# Fitting a helical binder to a cotton dirigent protein

How do you cover a protein surface that is partly oily and partly polar? This site on a dirigent protein from Gossypium mixes both kinds of group across its strands and loops. Nonpolar side chains need partners of matching shape, while polar groups need something in return for the water they give up.

The target sequence is: MRGTLMLTWILIICLSQVAVQSQYYSKTRPYHPRPVKVTNLHFFMHETAGITAVQVAQANITSNDNNSSVPFASLVAFNDPLRTGTEPDSKVIGNVQGIALLSRMNASSTQYIDFGFNTGRFNGSSISVFSRGEPGLAVAGGRGKFMMATGVALFNPIIINATNVIMEFNITVVHY

We start from this 69-residue minibinder: MSLAEKRLAMVREYYTKAAKSPEMKEIVEREAAAAEEFLKSEKDPDNQFDYVFNLRYYLATRVQKDAQQ

Co-folded model of the target and the binder:
């Protein structure tokens, strides 16, 4: 009996050690600072309203003043090429994709914007940006070489006409 | 004219011409008129920009769909 009981406890302890090593929902270790890099990115977003950027939903809210159909809480989806220049045949380096919640009743729009790259040393990496519509868009993270990135994105509209927008981006990325 | 008013005029002119059906032309005129009223009362240039910039998505989506029929 004692030998059988002790053998059982030894097996339970051994099995729990294996379980702890192979399955977990969390593990924590001390953070050790690593050298970080600063990368400056400069590129141009080329958007064509109705083609690369479309309204996909709207709230059913009508202003009493003018019965406007450009309502608060409209949702726009977009997927625009990123190019090295403003010319339509400039080299494509990736795409931006995201959504915007339109807020015509206040000063800011809420936007989630992801810049993905398909050329060069950042091929397969992306940068995620969250915007309140204020100057200086926050880099909220990234993927691939930009994992855990922070930083700031600045934008400047170069061309705005009825259908086309060319938006210049200058992004400062702090990453490993 | 302010920059927002110039942009609105460009948007209205383009989509009025691009709209194929009488119903779509009426929508473009209604929305342009609403934007004109908004620009009269709204003095913050960022809000003016947002309204006209986003009006483009509304009109482009609908006028594009109208043209495909």
């Amino acid at each position: 009996m004692r030998g059988t009981l002790m053998l059982t406890w030894i097996l339970i302890i051994c099995l729990s050690q294996v379980a702890v090593q192979s399955q977990y929902y969390s593990k924590t270790r001390p953070y050790h600072p690593r050298p970080v890099k600063v990368t400056n990115l400069h590129f141009f977003m080329h958007e064509t309203a109705g083609i690369t950027a479309v309204q996909v939903a709207q709230a059913n809210i009508t202003s009493n003043d003018n019965n406007s159909s450009v309502p608060f809480a409209s949702l726009v989806a977009f997927n625009d090429p990123l190019r090295t220049g403003t010319e339509p045949d400039s080299k494509v380096i990736g795409n931006v994709q995201g959504i915007a919640l339109l807020s015509r009743m206040n000063a800011s729009s809420t936007q989630y914007i992801d810049f993905g790259f398909n050329t060069g040393r950042f091929n397969g990496s992306s940068i995620s940006v969250f915007s309140r519509g204020e100057p200086g868009l926050a880099v909220a993270g990234g993927r691939g070489k930009f994992m855990m990135a922070t930083g700031v994105a600045l934008f400047n509209p170069i061309i705005i006409n009825a259908t086309n927008v060319i938006m210049e981006f200058n992004i400062t990325v702090v990453h490993y | 004219m302010s920059l927002a008013e110039k942009r609105l005029a460009m948007v209205r002119e383009y989509y009025t011409k691009a709209a194929k059906s009488p119903e779509m032309k009426e929508i473009v005129e209604r929305e342009a008129a609403a934007a004109e009223e908004f620009l009269k009362s709204e003095k913050d240039p960022d809000n003016q920009f947002d309204y006209v910039f986003n009006l483009r998505y509304y009109l482009a989506t609908r006028v594009q769909k109208d043209a495909q029929q």

Every structure here is predicted, and every binding outcome is inferred from those structures, with nothing measured. Each variant makes one swap in the binder and is compared with the baseline, the best design up to that point.

## 1. E37D

We begin in the binder's second helix, shortening Glu37, which has no steady contact with the target. In the prediction, the E37D variant seems to bind about as strongly as the baseline.

Aspartate finds no partner either, and keeping the charge at an unengaged position probably changes little. Glu37 stays.

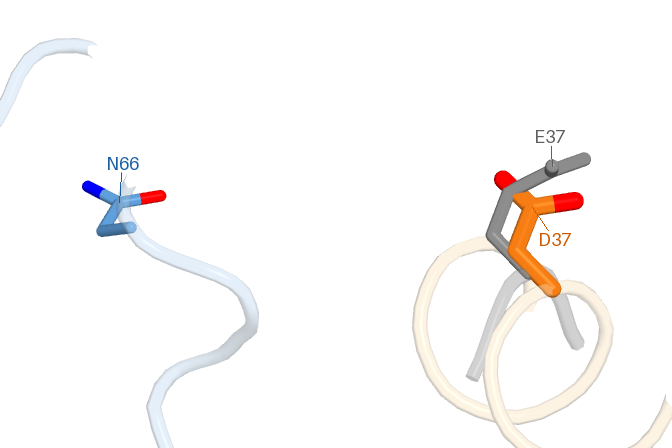
E37D near target Asn66, with the old side chain in gray, the new one in orange and the target residue in blue. Throughout, dashed lines are the polar contacts of just the one model drawn; the text counts only contacts that most of the models share.

## 2. Y58I

In the third helix, isoleucine replaces Tyr58, which rests against Ser69 in a target loop. This variant is a keeper, predicted to bind better.

Ile58 meets target Gln55 and Pro71 instead, and binder Thr61 also settles against Gln55. A compact, branched side chain may fit between strand and loop better than a long aromatic one. Y58I joins the baseline.

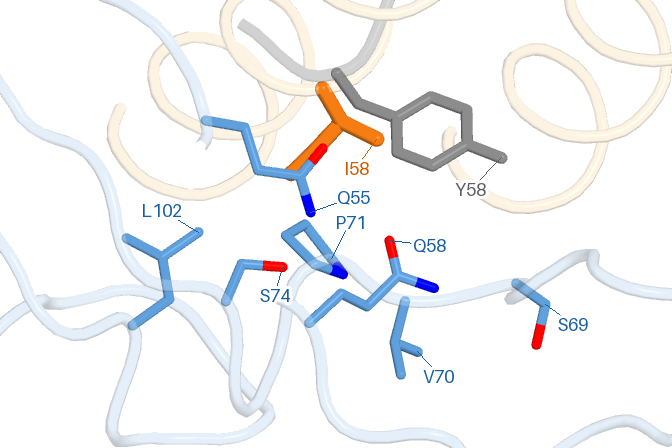
Y58I with target Gln55, Ser69, Pro71 and their neighbors.

## 3. F49I

Phe49, in the binder's third helix, lies against target Pro157 and Ile159. With F49I, the modelled interaction is essentially undisturbed.

Isoleucine makes no lasting contact, but binder Tyr15 gains packing and a backbone hydrogen bond at target Ala162. That may compensate, or the ring may simply contribute little. We retain Phe49.

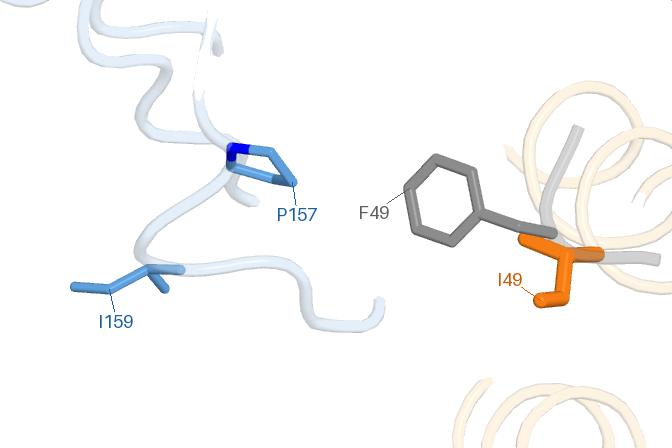
F49I beside target Pro157 and Ile159.

## 4. Y51L

On the same helix, leucine replaces Tyr51, whose ring touches target Val70 and Pro71. Predicted binding strength seems lower than for the baseline.

Leu51 keeps Val70 but exchanges Pro71 for target Ala107. Aromatic rings often sit well against proline, so losing that pairing is a plausible cost. Tyr51 stays.

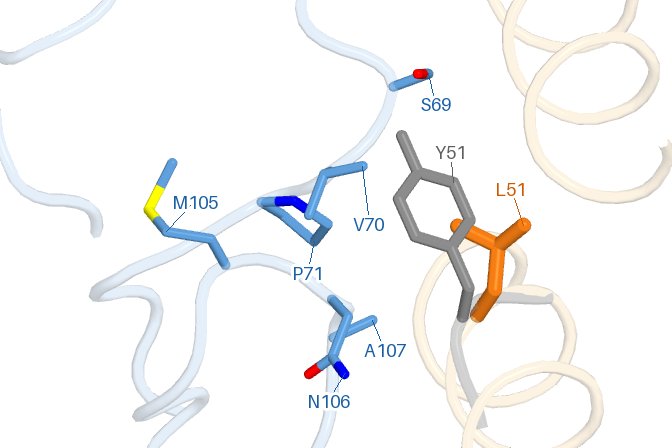
Y51L with target residues including Val70, Pro71 and Ala107.

## 5. F53P

Phe53 reaches from the third helix to Val165 and Met167 on a target strand. Now, when it comes to F53P, predicted binding gets much worse.

The variant cannot be placed reliably on the target, so we have no new contacts to read. Proline removes the aromatic surface and lacks the backbone NH that helical hydrogen bonding needs, and either could hurt. We keep Phe53.

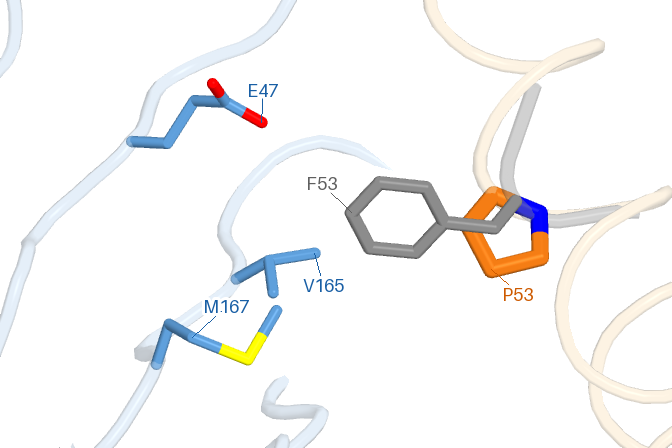
F53P with target Glu47, Val165 and Met167.

## 6. I58L

Binder Ile58, nestled against target Gln55 and Pro71, becomes its isomer, leucine. The computation suggests that I58L may render the binder less potent at binding than the baseline.

Leu58 holds on to Pro71 but loses Gln55. Since both tyrosine and leucine fare worse than isoleucine, shape probably matters here beyond oiliness alone. Ile58 remains.

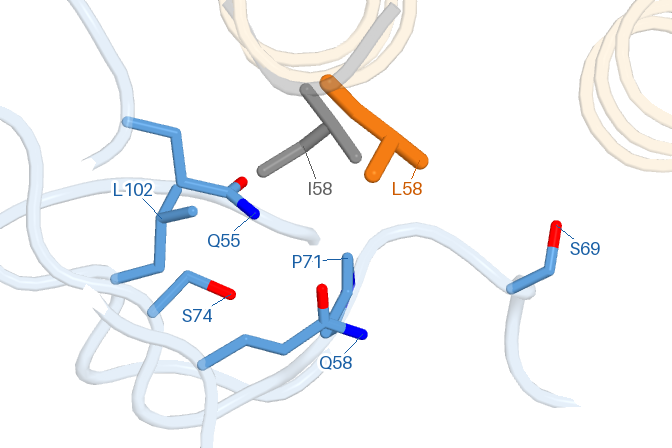
I58L among target residues including Gln55, Pro71 and Ser74.

## 7. Y14I

Over in the first helix, isoleucine replaces Tyr14, which covers target loop residues Ala162 and Thr163. It seems from the prediction that this variant binds far less strongly than the baseline.

No dependable bound arrangement emerges. Perhaps isoleucine is too short to span the loop as the ring does. Tyr14 is retained.

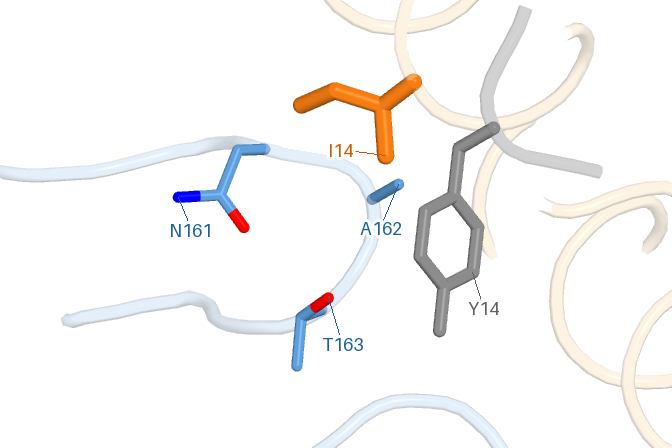
Y14I beside target Asn161, Ala162 and Thr163.

## 8. Y14Q

What about glutamine, polar and flexible, where Tyr14 meets target Ala162 and Thr163? The Y14Q variant is one to drop, with far worse predicted binding.

Again the binder's placement is uncertain. Neither a nonpolar nor a polar substitute serves, which suggests that tyrosine's broad ring matters, though we cannot separate it from the hydroxyl. Tyr14 stays.

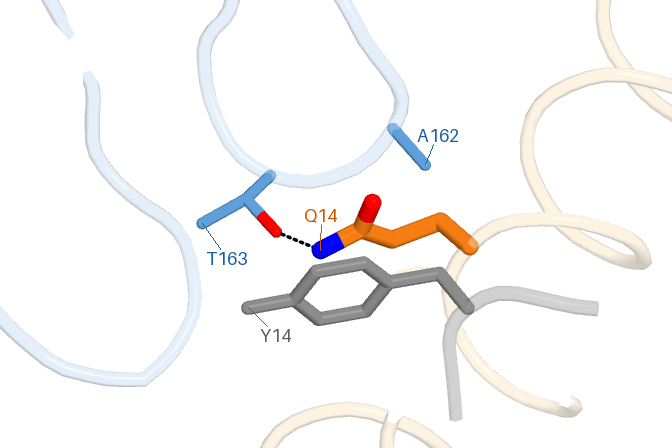
Y14Q beside target Ala162 and Thr163.

## 9. R56E

Arg56, in the third helix, forms a salt bridge with target Glu47 and leans on target Val165. With the charge reversed by R56E, the modelled interaction is severely undermined.

There is no trustworthy geometry to inspect, but the likely trouble is that one carboxylate would now face another, turning attraction into repulsion. We keep Arg56.

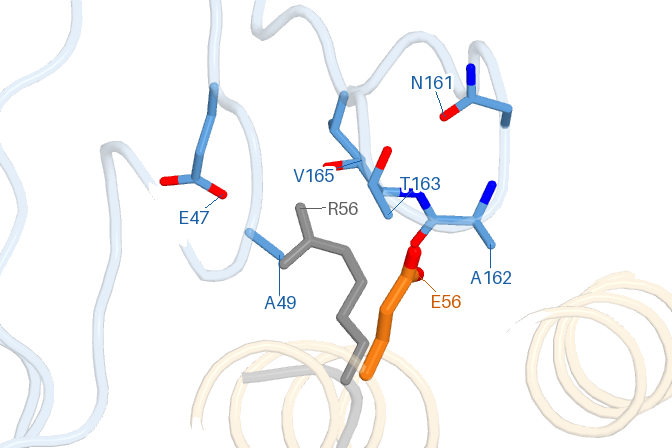
R56E laid onto the earlier design's pose, with target residues including Glu47 and Val165.

## 10. R7F

In the first helix, phenylalanine replaces Arg7, which touches target Ile159. Computed binding strength seems higher than for the baseline.

Phe7 keeps Ile159 and adds target Ala162 and Val165, while binder Leu3 and Val11 join the same patch. This nonpolar surface probably prefers a hydrocarbon neighbor to a charged one. We carry R7F forward alongside Y58I.

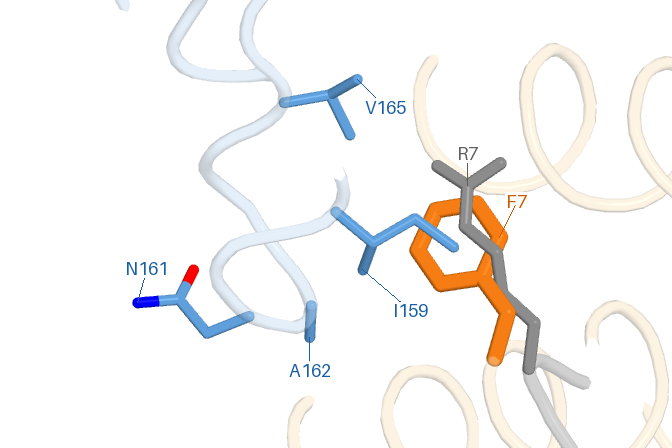
R7F with target Ile159, Asn161, Ala162 and Val165.

## 11. A35H

Ala35, in the second helix, has no consistent partner on the target. When it comes to A35H, predicted binding gets worse.

His35 reaches target Ser69, but binder Phe38 loses touch with target Asn106. The added bulk may disturb nearby packing, so a new contact need not be a net gain. Ala35 stays.

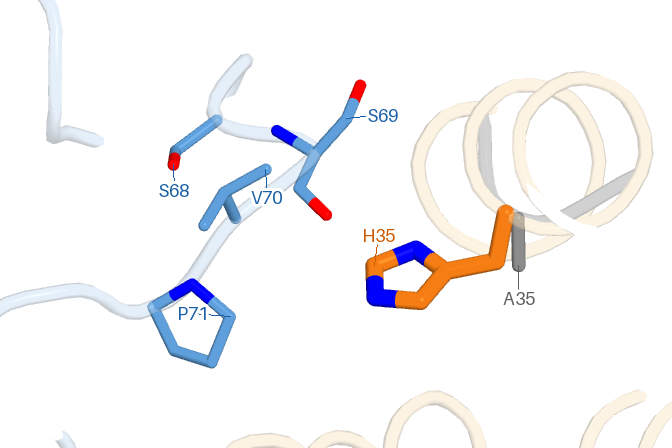
A35H by the target stretch from Ser68 to Pro71.

## 12. F53P

We put proline at binder position 53 again, now with Phe7 present and Phe53 still against target Val165 and Met167. By the prediction, F53P may leave the binder less potent at binding than the baseline.

Pro53 has no stable contact, although binder Arg56 gains hydrogen bonds to the target backbone at Ala162 and Thr163. The penalty is milder this time, but lost packing and helix strain remain likely causes. Phe53 stays.

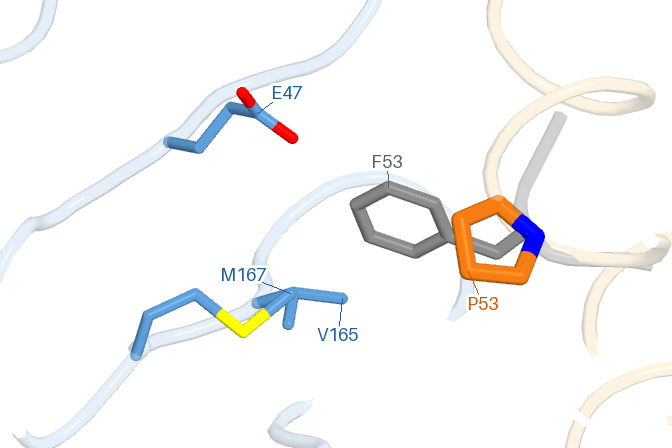
F53P shown against target Glu47, Val165 and Met167.

## 13. Y57R

Arginine replaces third-helix Tyr57, which hydrogen-bonds to target Glu47 and lies against it, Ala53 and Val76. It seems that the Y57R variant, as modelled, binds far more strongly than the baseline.

Arg57 makes a salt bridge with Glu47, keeps Ala53 and Val76, and reaches target Phe78. Arginine plausibly suits this mixed surface because its charged tip pairs with the acid while its long chain covers nonpolar groups. Elsewhere, binder Glu31 and Asp50 gain hydrogen bonds to the target backbone, which may also help. Y57R enters the baseline.

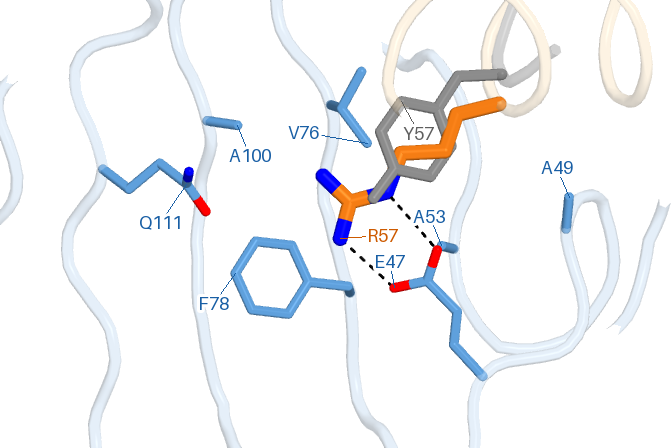
Y57R with target residues including Glu47, Ala53, Val76 and Phe78.

## 14. F7V

Binder Phe7, now resting on target Ile159 and Val165, shrinks to valine. For the F7V variant, the prediction is no real gain and no real loss.

Val7 touches only Ile159. The earlier benefit may therefore owe more to replacing arginine with something nonpolar than to the ring itself. Phe7 remains.

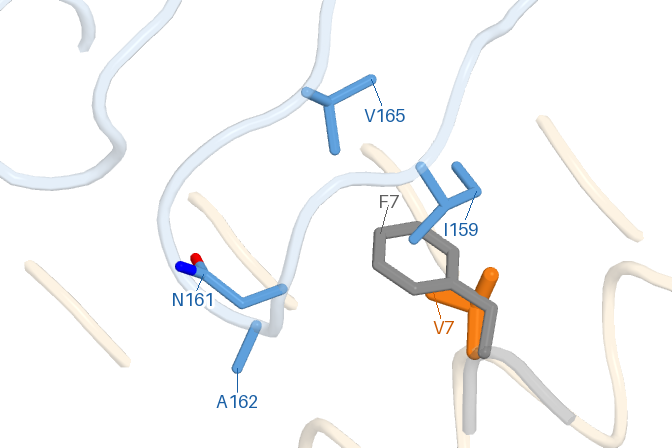
F7V with target Ile159, Val165 and nearby residues.

## 15. F38W

In the second helix, Phe38 contacts target loop residues Asn106 and Ala107. With F38W, the computed interaction is largely undisturbed.

Trp38 retains only Ala107, and binder Glu31 and Tyr51 lose hydrogen bonds to target Ser69. The contacts do not explain why these losses cost so little. We keep Phe38.

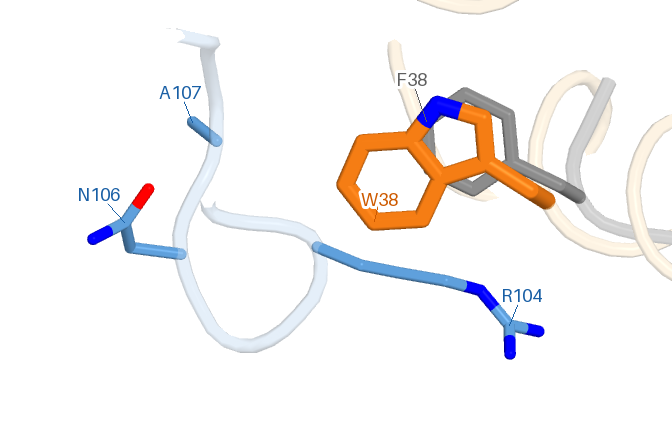
F38W beside target Arg104, Asn106 and Ala107.

## What this target wants

The best design combines Y58I, R7F and Y57R, and is predicted to bind far better than the start, with a confidently modelled interface.

Its sequence is: MSLAEKFLAMVREYYTKAAKSPEMKEIVEREAAAAEEFLKSEKDPDNQFDYVFNLRRILATRVQKDAQQ

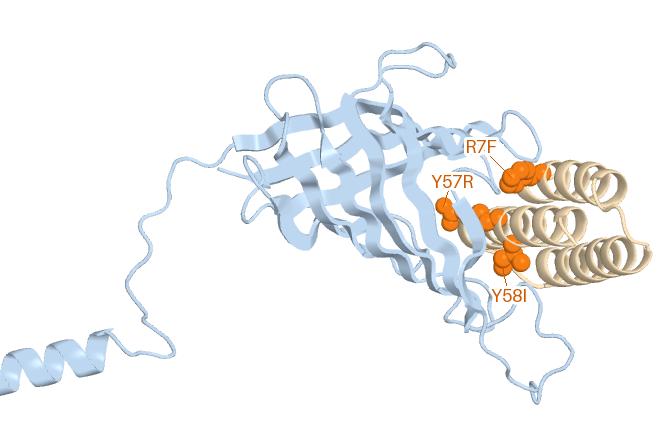
The final complex, with the target in pale blue, the binder in pale orange and the R7F, Y57R and Y58I side chains as orange spheres.

The predictions favor a third helix that offers target Glu47 positive charge from positions 56 and 57, surrounded by well-fitted packing. That means phenylalanine at 53 against target Val165 and Met167, isoleucine at 58 between target Gln55 and Pro71, and tyrosine at 51 beside the target loops. In the first helix, they favor tyrosine at 14 over target Ala162 and Thr163, and a nonpolar residue, large or small, at 7 against target Ile159.

Binder positions 37, 38 and 49 tolerate the conservative swaps tried. The predictions disfavor an acid at 56, proline at 53, leucine at 51 or 58, histidine in place of the small Ala35, and loss of the tyrosine ring at 14.